# Shaping an antibody against a Bacteroides mobilization protein

A phenylalanine in a surface loop marks this site on a Bacteroides mobilization protein. In the starting antibody Fv, a tryptophan, a leucine and a threonine of the heavy chain gather around its ring. A short strand lies to one side, and a more highly charged stretch to the other. All structures and binding effects here, however reasonable they look, are computed and have not been measured.

Target, possibly one domain of the protein: MIVEGVTFNEERVRNMKKRDFINTHKNVFFLDRPPEEREKTLSSIYDDIASSGAARQKKDDCIL

Starting Fv: VH: QVQLVQSGAEVKKPGASVKVSCKASGFLIAFSLIHWVRQAPGQRLEWMGWILVQVETFIYDAKFQGRVTITRDTSASTAYMELSSLRSEDTAVYYCARLDLDIGELEVWGQGTLVTVSS VL: DIVMTQSPDSLAVSLGERATINCKSSQSIMYIDDGKYLLAWYQQKPGQPPKLLIYWASNRFSGVPDRFSGSGSGTDFTLTISSLQAEDVAVYYCKQGRLPPTFGGGTKVEIK

Modelled complex:
């Protein structure tokens, strides 16, 4: 997943707790905006990745 | 102590690729953000990209997009930078550097790796 | 990209005298929420990697001598060496920390 030039490894992100993902990234990415906006952006990225993983898992289960 | 140790100098022909290694000593690279920066002879420093090692989150400078690949092997405590389709203007010293996450600056630098691209 | 312009390109200063190096960014490099400038200064000697001197425009990094100081705001920044020592002969680079990070062209400091 690529957001504003930053590439996220979806498998690695899914294996993190959401709070850990945000805390790991909030002081190094998206520094052109306030902390609350950074956290919202990172939260949205995490949720999109987590949702994408759940959809893939559900699709695989349907094939079986 | 804390250091980054890079692989040795390389001589390449145009069109080849080079892969430079950057090994952490005295700390775990997994919790590091590693930059790659190069410097052509007599020129300014030029940022290439960075990787947040543990989670493999990365970004490349637009100038190197499509030619640079930054990777890592956490079990070997090593980061890598590979530059493909080499040209003579890619002749430079290539550095890896660890970002201090509290201050946002490059506190620990590798010794540099000279890559010479000549026909 | 934010262009970092250093002046002068080279500077010759007598031992014990003040050296002043200027850096100008093409746009603001302020970190929005706390007013910090993402501006750093690095020292580089021949055959060596850069060494961090100053971060956030004015903070000395650990182990950096008191004779090094940084100042500035907006787009104009200064590195000052209050009493030049022989070991301070090097090239000095400013760097801005917004994405993509960019460096100045360097200022070579020599002993007059």
């Amino acid at each position: 997943m690529i957001v504003e030039g930053v590439t996220f490894n979806e498998e690695r992100v899914r294996n993190m707790k959401k709070r850990d993902f945000i805390n790991t990234h909030k002081n190094v990415f998206f520094l052109d905006r306030p902390p609350e906006e950074r956290e919202k952006t990172l939260s949205s990225i995490y949720d999109d990745i987590a949702s994408s993983g759940a959809a893939r898992q559900k699709k695989d289960d349907c094939i079986l | 102590q804390v250091q980054l140790v890079q692989s040795g100098a390389e001589v390449k022909k145009p069109g080849a690729s080079v892969k430079v290694s950057c090994k952490a000593s005295g700390f775990l690279i997994a919790f590091s953000l590693i930059h790659w920066v190069r410097q052509a002879p007599g020129q300014r420093l030029e940022w290439m990209g960075w990787i947040l090692v543990q989670v493999e989150t990365f970004i490349y400078d637009a100038k190197f997009q499509g030619r640079v690949t930054i990777t890592r092997d956490t079990s070997a405590s090593t980061a890598y930078m590979e530059l493909s389709s080499l040209r003579s203007e890619d002749t430079a010293v290539y550095y890896c550097a660890r970002l201090d996450l509290d201050i946002g600056e490059l506190e620990v630098w590798g010794q540099g790796t000279l890559v010479t691209v000549s026909s | 990209d934010i262009v970092m312009t250093q002046s002068p390109d080279s500077l010759a200063v007598s031992l014990g005298e003040r050296a002043t190096i200027n850096c100008k960014s093409s746009q603001s490099i302020m970190y929005i929420d706390d007013g910090k400038y993402l501006l750093a200064w690095y020292q580089q000697k021949p055959g060596q990697p850069p060494k961090l001197l100053i971060y956030w425009a004015s903070n000395r990094f650990s182990g950096v001598p008191d004779r090094f100081s940084g100042s500035g705001s907006g787009t104009d920044f200064t590195l000052t060496i209050s009493s030049l020592q022989a070991e301070d002969v090097a090239v000095y680079y400013c760097k801005q920390g917004r994405l993509p990070p960019t460096f100045g062209g360097g200022t070579k400091v020599e002993i007059k």

The prefixes H: and L: mark the antibody's heavy and light chains, and unprefixed residues belong to the target. Numbering is sequential along each chain. Each candidate is built on and compared with the baseline, the best design so far.

## The Val28 loop and its flanks

The first candidate has valine in place of H:Leu101, a CDR-H3 residue that only grazes Val28. The substitution appears inconsequential for predicted binding, and the baseline stands. Valine rests against Val28, while L:Ile32 loses touch with Asp32 and L:Asp33 loses its salt bridge to Arg38. The small gain may offset those losses.

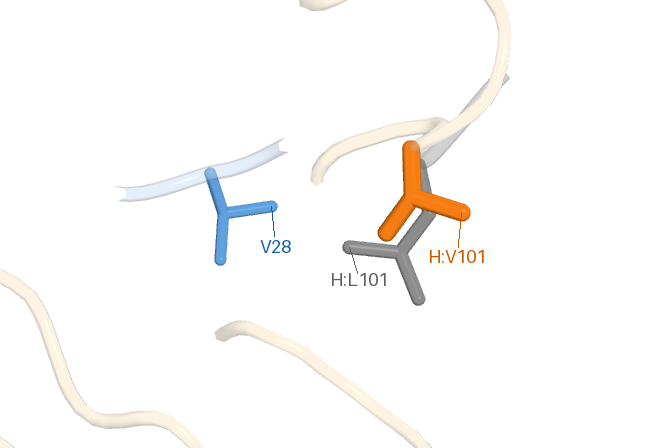
Valine in place of H:Leu101 beside Val28, with the old side chain gray, the new one orange and the target's residues blue. In every panel, a dashed line is a polar contact in that particular model; only those that persist from model to model count as bonds in the text.

Two substitutions come together next: leucine in place of H:Ile59, which lies against Gly5 and Val6 in CDR-H2, and glutamate in place of L:Asp33, a CDR-L1 residue that touches Pro35 and pairs with Arg38. With both, the binder is predicted to grip the target better, and it becomes the baseline. Each new residue keeps its predecessor's partners, and contact with Phe29 is gained by L:Leu99 and lost by H:Thr57. A reshaped hydrophobic side chain or a longer acid could ease the fit, but neither can be credited alone.

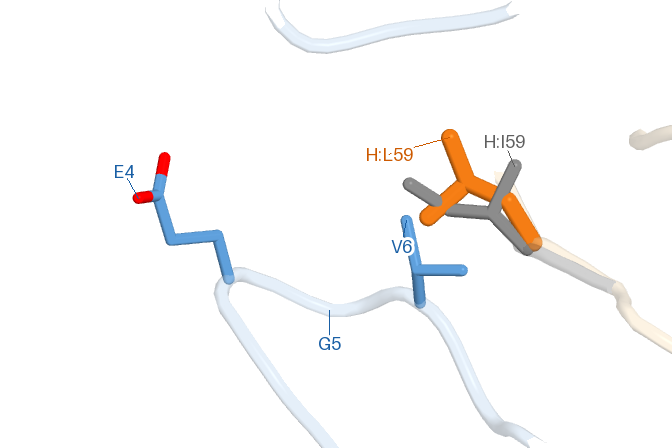
Leucine in place of H:Ile59, with Glu4, Gly5 and Val6.

Alanine then takes the place of H:Leu33, which meets Val28 from CDR-H1. The computed verdict is much poorer binding, and the candidate is dropped. No reliable model of the complex emerges. Alanine's lone methyl group probably cannot fill the space that leucine occupies beside Val28.

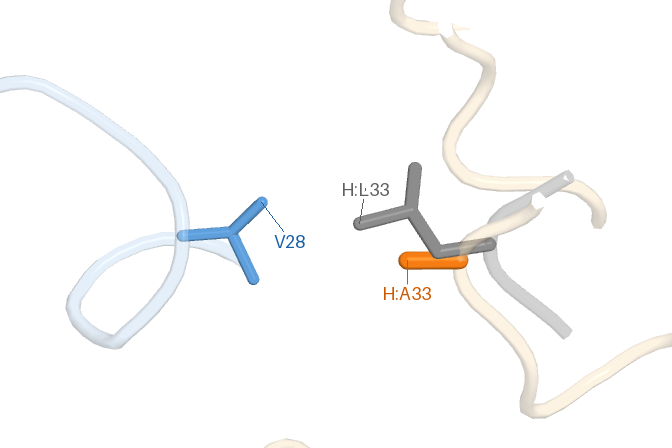
Alanine in place of H:Leu33, with Val28.

Another candidate combines glycine in place of H:Leu52, which lies against Thr24 and His25, with methionine in place of L:Arg98, a CDR-L3 residue touching Asp32. This pair is flagged as probably far looser than the baseline and is set aside. Its position on the target is uncertain. Glycine removes a hydrophobic side chain from CDR-H2, and methionine removes a positive charge beside an acid; either or both may be responsible.

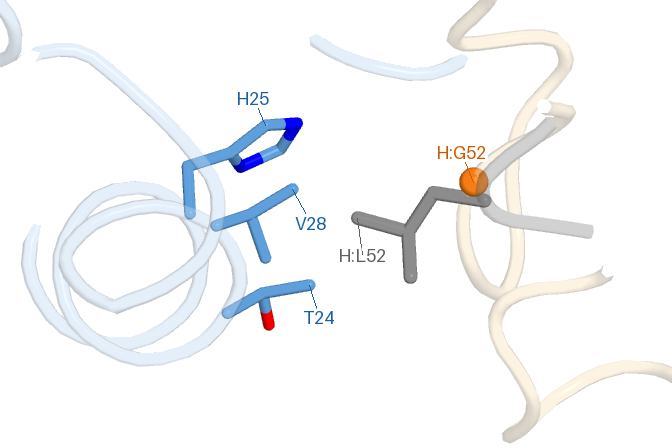
Glycine in place of H:Leu52, laid onto the earlier design's pose, with Thr24, His25 and Val28.

## CDR-L1 and the stretch from Asn27 to Arg38

L:Tyr31 hydrogen-bonds to Asn27 and Arg38 and leans on Leu31 and Arg38. The binder bearing valine in its place is expected to engage the target about as tightly as the baseline, which is retained. Valine only brushes Leu31 and Arg38. The L:Glu33 salt bridge also disappears, although the backbone of L:Ile32 gains a hydrogen bond to Arg38. This edge of the interface seems able to trade polar contacts at little cost.

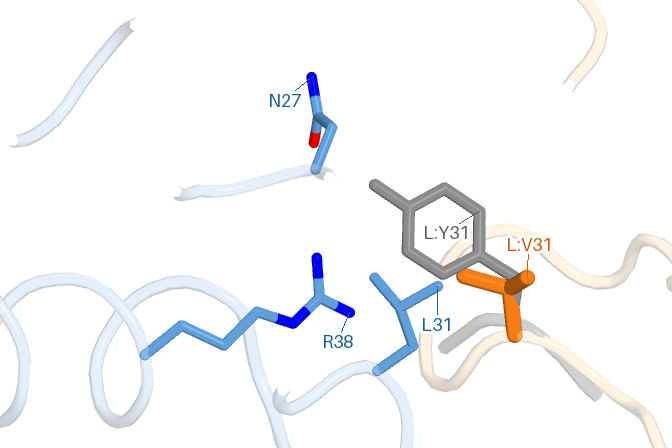
Valine in place of L:Tyr31, with Asn27, Leu31 and Arg38.

Next door, valine replaces L:Ile32, which sits against Arg33 and Pro34. The substitution appears neutral for modelled binding and is not kept. Valine still touches Pro34 and meets Asp32 instead of Arg33, suggesting that either branched side chain covers this loop adequately.

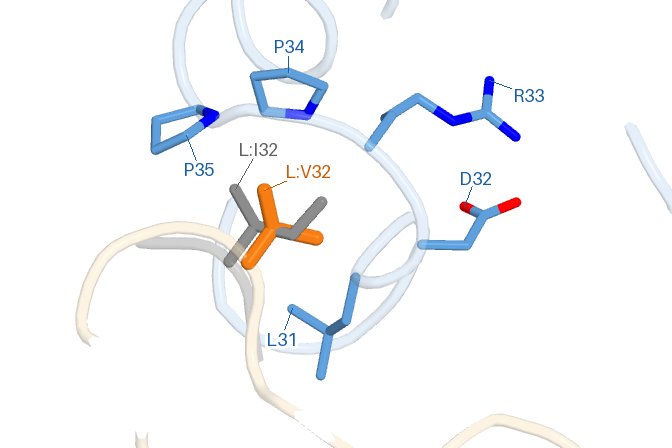
Valine in place of L:Ile32, with the target loop from Leu31 to Pro35.

## CDR-H2, the strand and the His25 surface

H:Phe58 forms a backbone-to-backbone hydrogen bond with Thr7 and also rests against that strand residue. With serine in its place, the binder is predicted to grip the target worse, so phenylalanine stays. The backbone bond survives, but the packing against Thr7 does not. H:Leu52 and H:Thr57 pick up Phe29, while H:Leu52 leaves Thr24 and L:Tyr31 stops leaning on Leu31 and Arg38. The ring probably helps hold the binder in register along the strand.

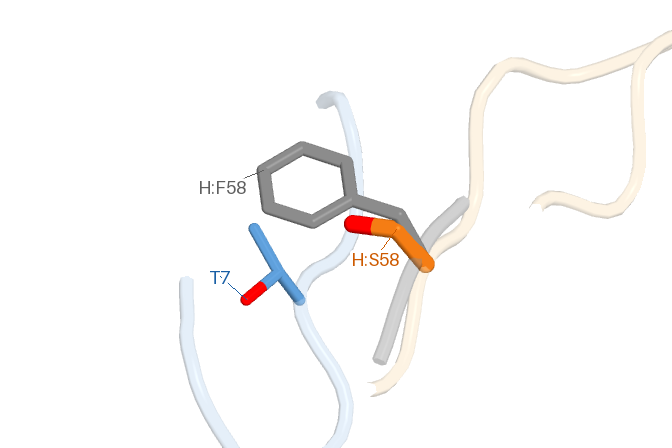
Serine in place of H:Phe58, with Thr7.

The following candidate puts tyrosine in place of H:Phe58, at the same double contact with Thr7. The computed result is essentially unchanged binding, and the baseline holds. Tyrosine preserves both the backbone bond and the packing. Read alongside serine, this suggests that the ring is useful and an added hydroxyl makes little difference.

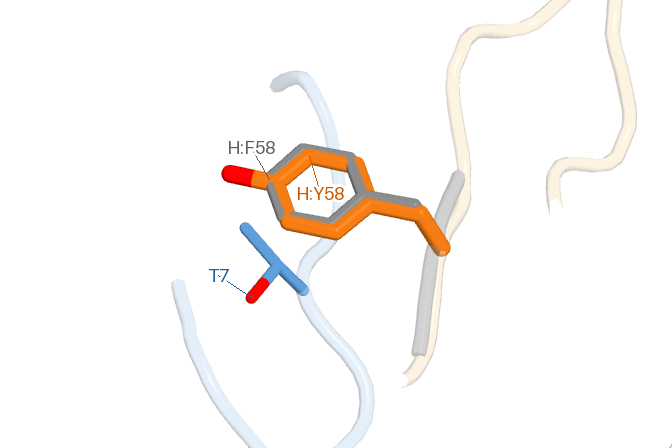
Tyrosine in place of H:Phe58, with Thr7.

Tyrosine is also tried in place of H:Val55, which nestles against Met16 and His25. This candidate is judged probably much looser than the baseline and is discarded. It has no dependable bound arrangement. A likely explanation is that the space between these target residues accepts a compact side chain but not a large ring.

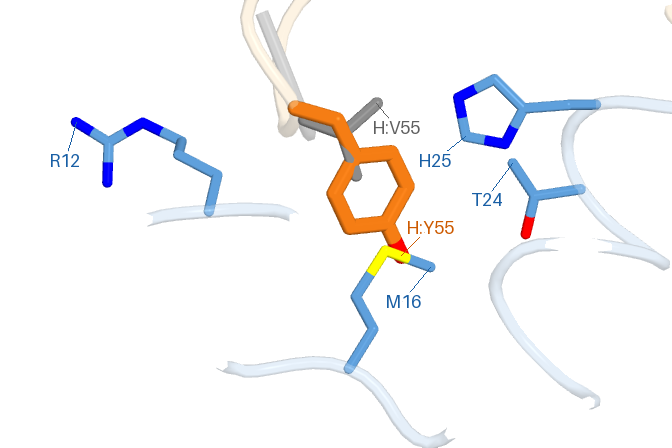
Tyrosine in place of H:Val55, with Arg12, Met16, Thr24 and His25.

H:Gln54 makes only glancing contact with Arg12, a helix residue. The binder bearing glutamate in its place is predicted to engage the target more tightly, and it becomes the baseline. Glutamate forms a salt bridge with Arg12. Because glutamine and glutamate have nearly the same shape, the charge is the likely source of the gain. It may also soften the repulsion between Arg12 and the nearby framework residue H:Arg72.

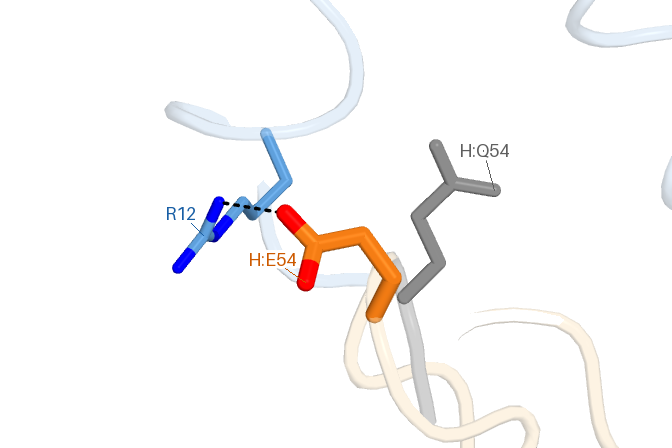
Glutamate in place of H:Gln54, with Arg12.

Tryptophan next replaces H:Thr57, which fits against Phe8 and His25 and hydrogen-bonds to the histidine. The substitution appears severely detrimental to predicted binding, and threonine is kept. The complex cannot be modelled with confidence. Tryptophan lacks the hydroxyl and is probably too bulky for the gap between the two target rings.

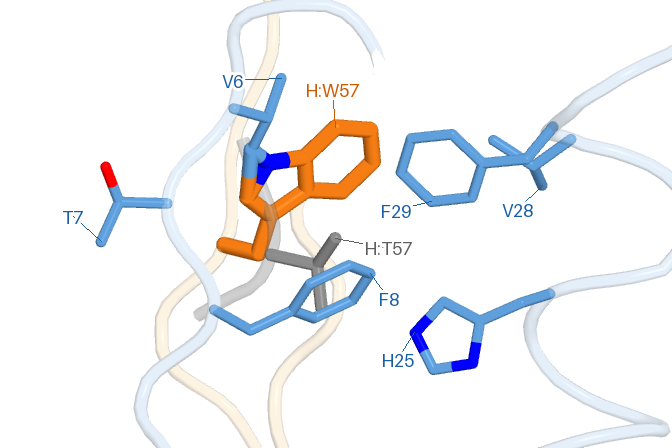
Tryptophan in place of H:Thr57, with target residues including Phe8, His25 and Phe29.

A related candidate has tyrosine in place of H:Thr57, facing the same Phe8 and His25. With it, the binder is expected to grip the target far worse, and the baseline is unchanged. Again no trustworthy placement is found. Tyrosine has a hydroxyl, but carries it much farther from the backbone. Both aromatic results point to a tight space suited to a small residue.

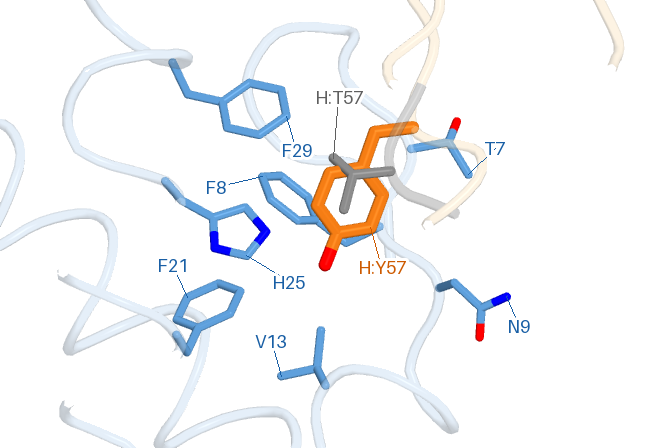
Tyrosine in place of H:Thr57, with target residues including Phe8, Phe21, His25 and Phe29.

## CDR-H3 beside Asn27 and Val28

Asparagine takes the place of H:Gly104, a CDR-H3 residue with no consistent target contact. The computed verdict is improved binding, and this candidate becomes the baseline. Asparagine lightly touches Asn27 and Leu31, which hardly explains the gain. Replacing a flexible glycine may steady the loop, though that is conjecture.

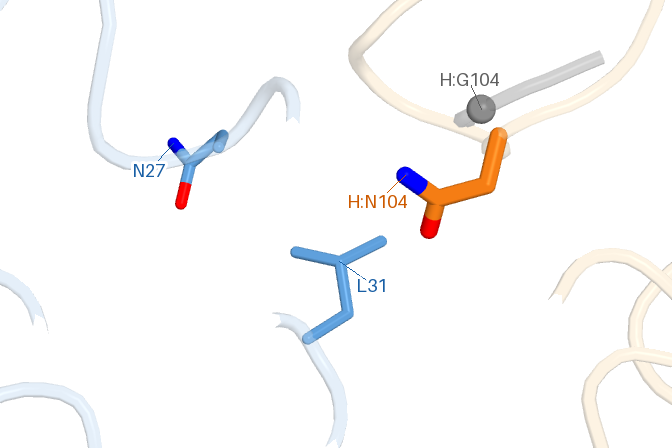
Asparagine in place of H:Gly104, with Asn27 and Leu31.

In the same loop, proline replaces H:Leu101, which in this baseline rests against Val28. The candidate is flagged as probably looser and is not adopted. Proline makes no lasting target contact. H:Leu52 shifts from Thr24 to Val28 and the L:Glu33 salt bridge breaks, while H:Asn104 gains a hydrogen bond to the Asn27 backbone and L:Leu38 reaches Leu31. Since valine is tolerated here, proline's cost probably comes from losing Val28 or constraining the backbone.

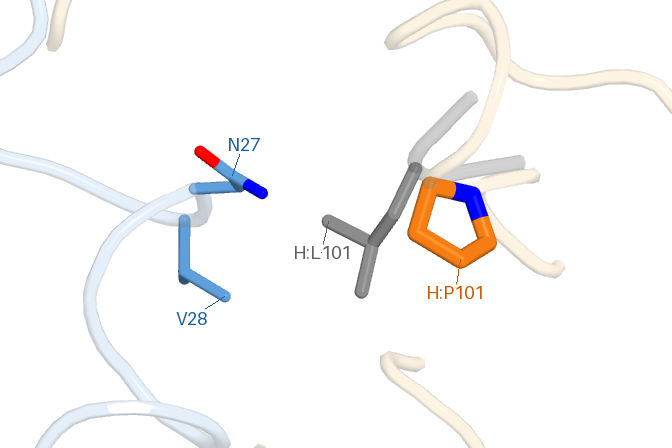
Proline in place of H:Leu101, with Asn27 and Val28.

## Around Arg12, Val28 and Leu31

Valine is tried in place of H:Glu54, the salt-bridge partner of Arg12. The binder bearing it is predicted to engage the target less tightly than the baseline, so glutamate remains. Valine merely skims Arg12. Both neutral residues seen here, glutamine and valine, fare worse than glutamate, which supports charge pairing as the explanation.

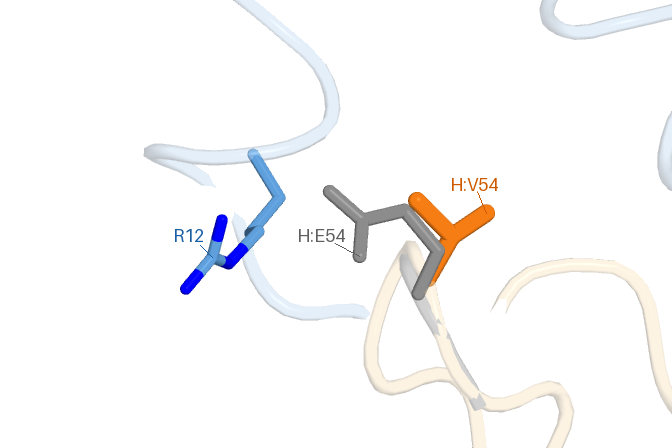
Valine in place of H:Glu54, with Arg12.

Tyrosine then replaces H:Leu33, the CDR-H1 contact for Val28. The substitution appears strongly detrimental to modelled binding and is rejected. Yet tyrosine still meets Val28 and adds a hydrogen bond to the Thr24 backbone, so the contacts do not account for the drop. Given the alanine result, this position probably needs something close to leucine's size and shape.

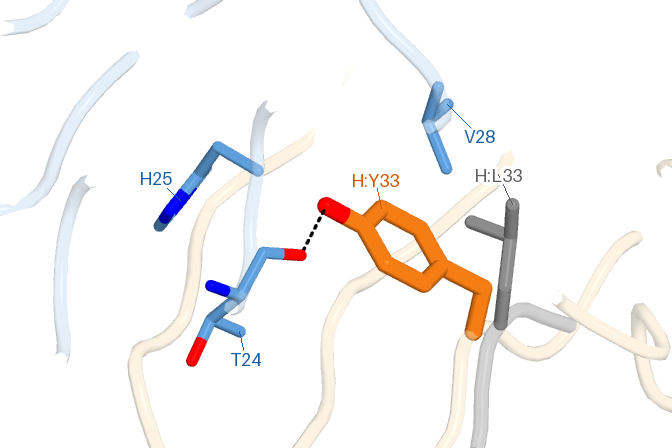
Tyrosine in place of H:Leu33, with Thr24, His25 and Val28.

Methionine takes the place of L:Tyr31, whose partner in this baseline is Leu31. With it, the binder is predicted to grip the target about the same, and tyrosine stays. Methionine keeps the Leu31 contact, L:Leu38 joins it, and L:Ile32 forms a backbone-to-backbone hydrogen bond with Leu31. As with valine, the result suggests that neither the ring nor the hydroxyl is essential.

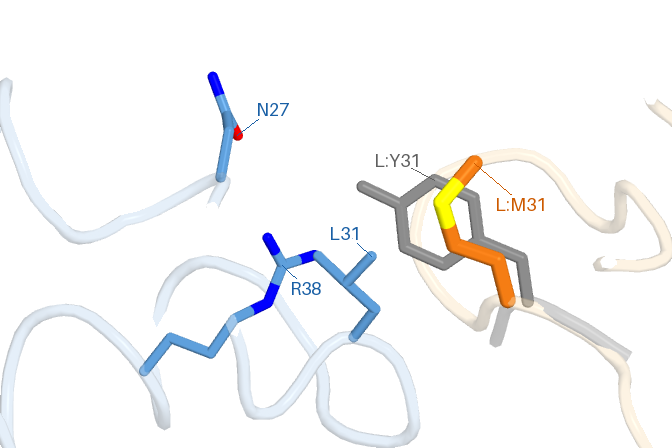
Methionine in place of L:Tyr31, with Asn27, Leu31 and Arg38.

## The resulting interface

The best design overall carries leucine in place of H:Ile59, glutamate in place of L:Asp33, glutamate in place of H:Gln54 and asparagine in place of H:Gly104. It is predicted to bind far better than the starting Fv, although the modelled interface is only moderately certain.

Final Fv: VH: QVQLVQSGAEVKKPGASVKVSCKASGFLIAFSLIHWVRQAPGQRLEWMGWILVEVETFLYDAKFQGRVTITRDTSASTAYMELSSLRSEDTAVYYCARLDLDINELEVWGQGTLVTVSS VL: DIVMTQSPDSLAVSLGERATINCKSSQSIMYIEDGKYLLAWYQQKPGQPPKLLIYWASNRFSGVPDRFSGSGSGTDFTLTISSLQAEDVAVYYCKQGRLPPTFGGGTKVEIK

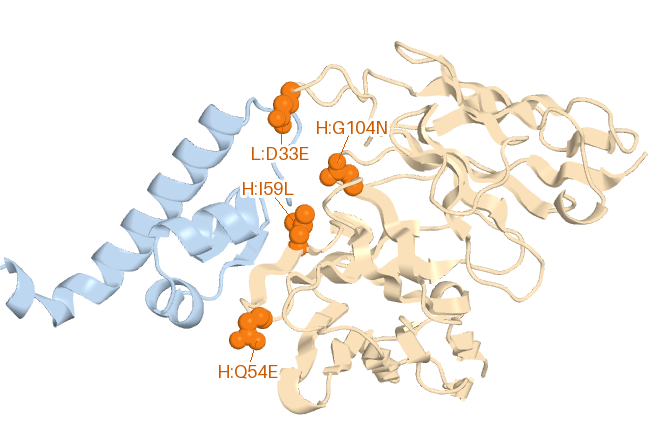
The whole final complex, with the target pale blue, the binder pale orange and the side chains that differ from the start as orange spheres.

## What this target asks of a binder

The predictions favor a closely fitted heavy-chain core. Val28 and Phe29 are covered by H:Leu33, H:Trp50, H:Leu101 and L:Leu99, and H:Leu52 meets Thr24 and His25. Compact side chains suit the neighboring spaces: H:Val55 by Met16, and H:Thr57 between Phe8 and His25. Along the strand, the models favor phenylalanine or tyrosine at H:58, with its backbone bonded to Thr7 and H:Leu59 beside it.

Around that core, they favor an acid at H:54 to pair with Arg12, and asparagine over glycine at H:104. The best model also pairs L:Glu33 with Arg38 and L:Arg98 with Asp32, although neither position is tested alone. L:31 and L:32 accept other hydrophobic side chains with little predicted change.

The predictions argue against large aromatics at H:33, H:55 and H:57, alanine at H:33, serine at H:58, proline at H:101 and a neutral residue at H:54. They also disfavor giving up H:Leu52 and L:Arg98 together. In the core, a side chain that fits the available space appears to matter more than an extra hydrogen bond.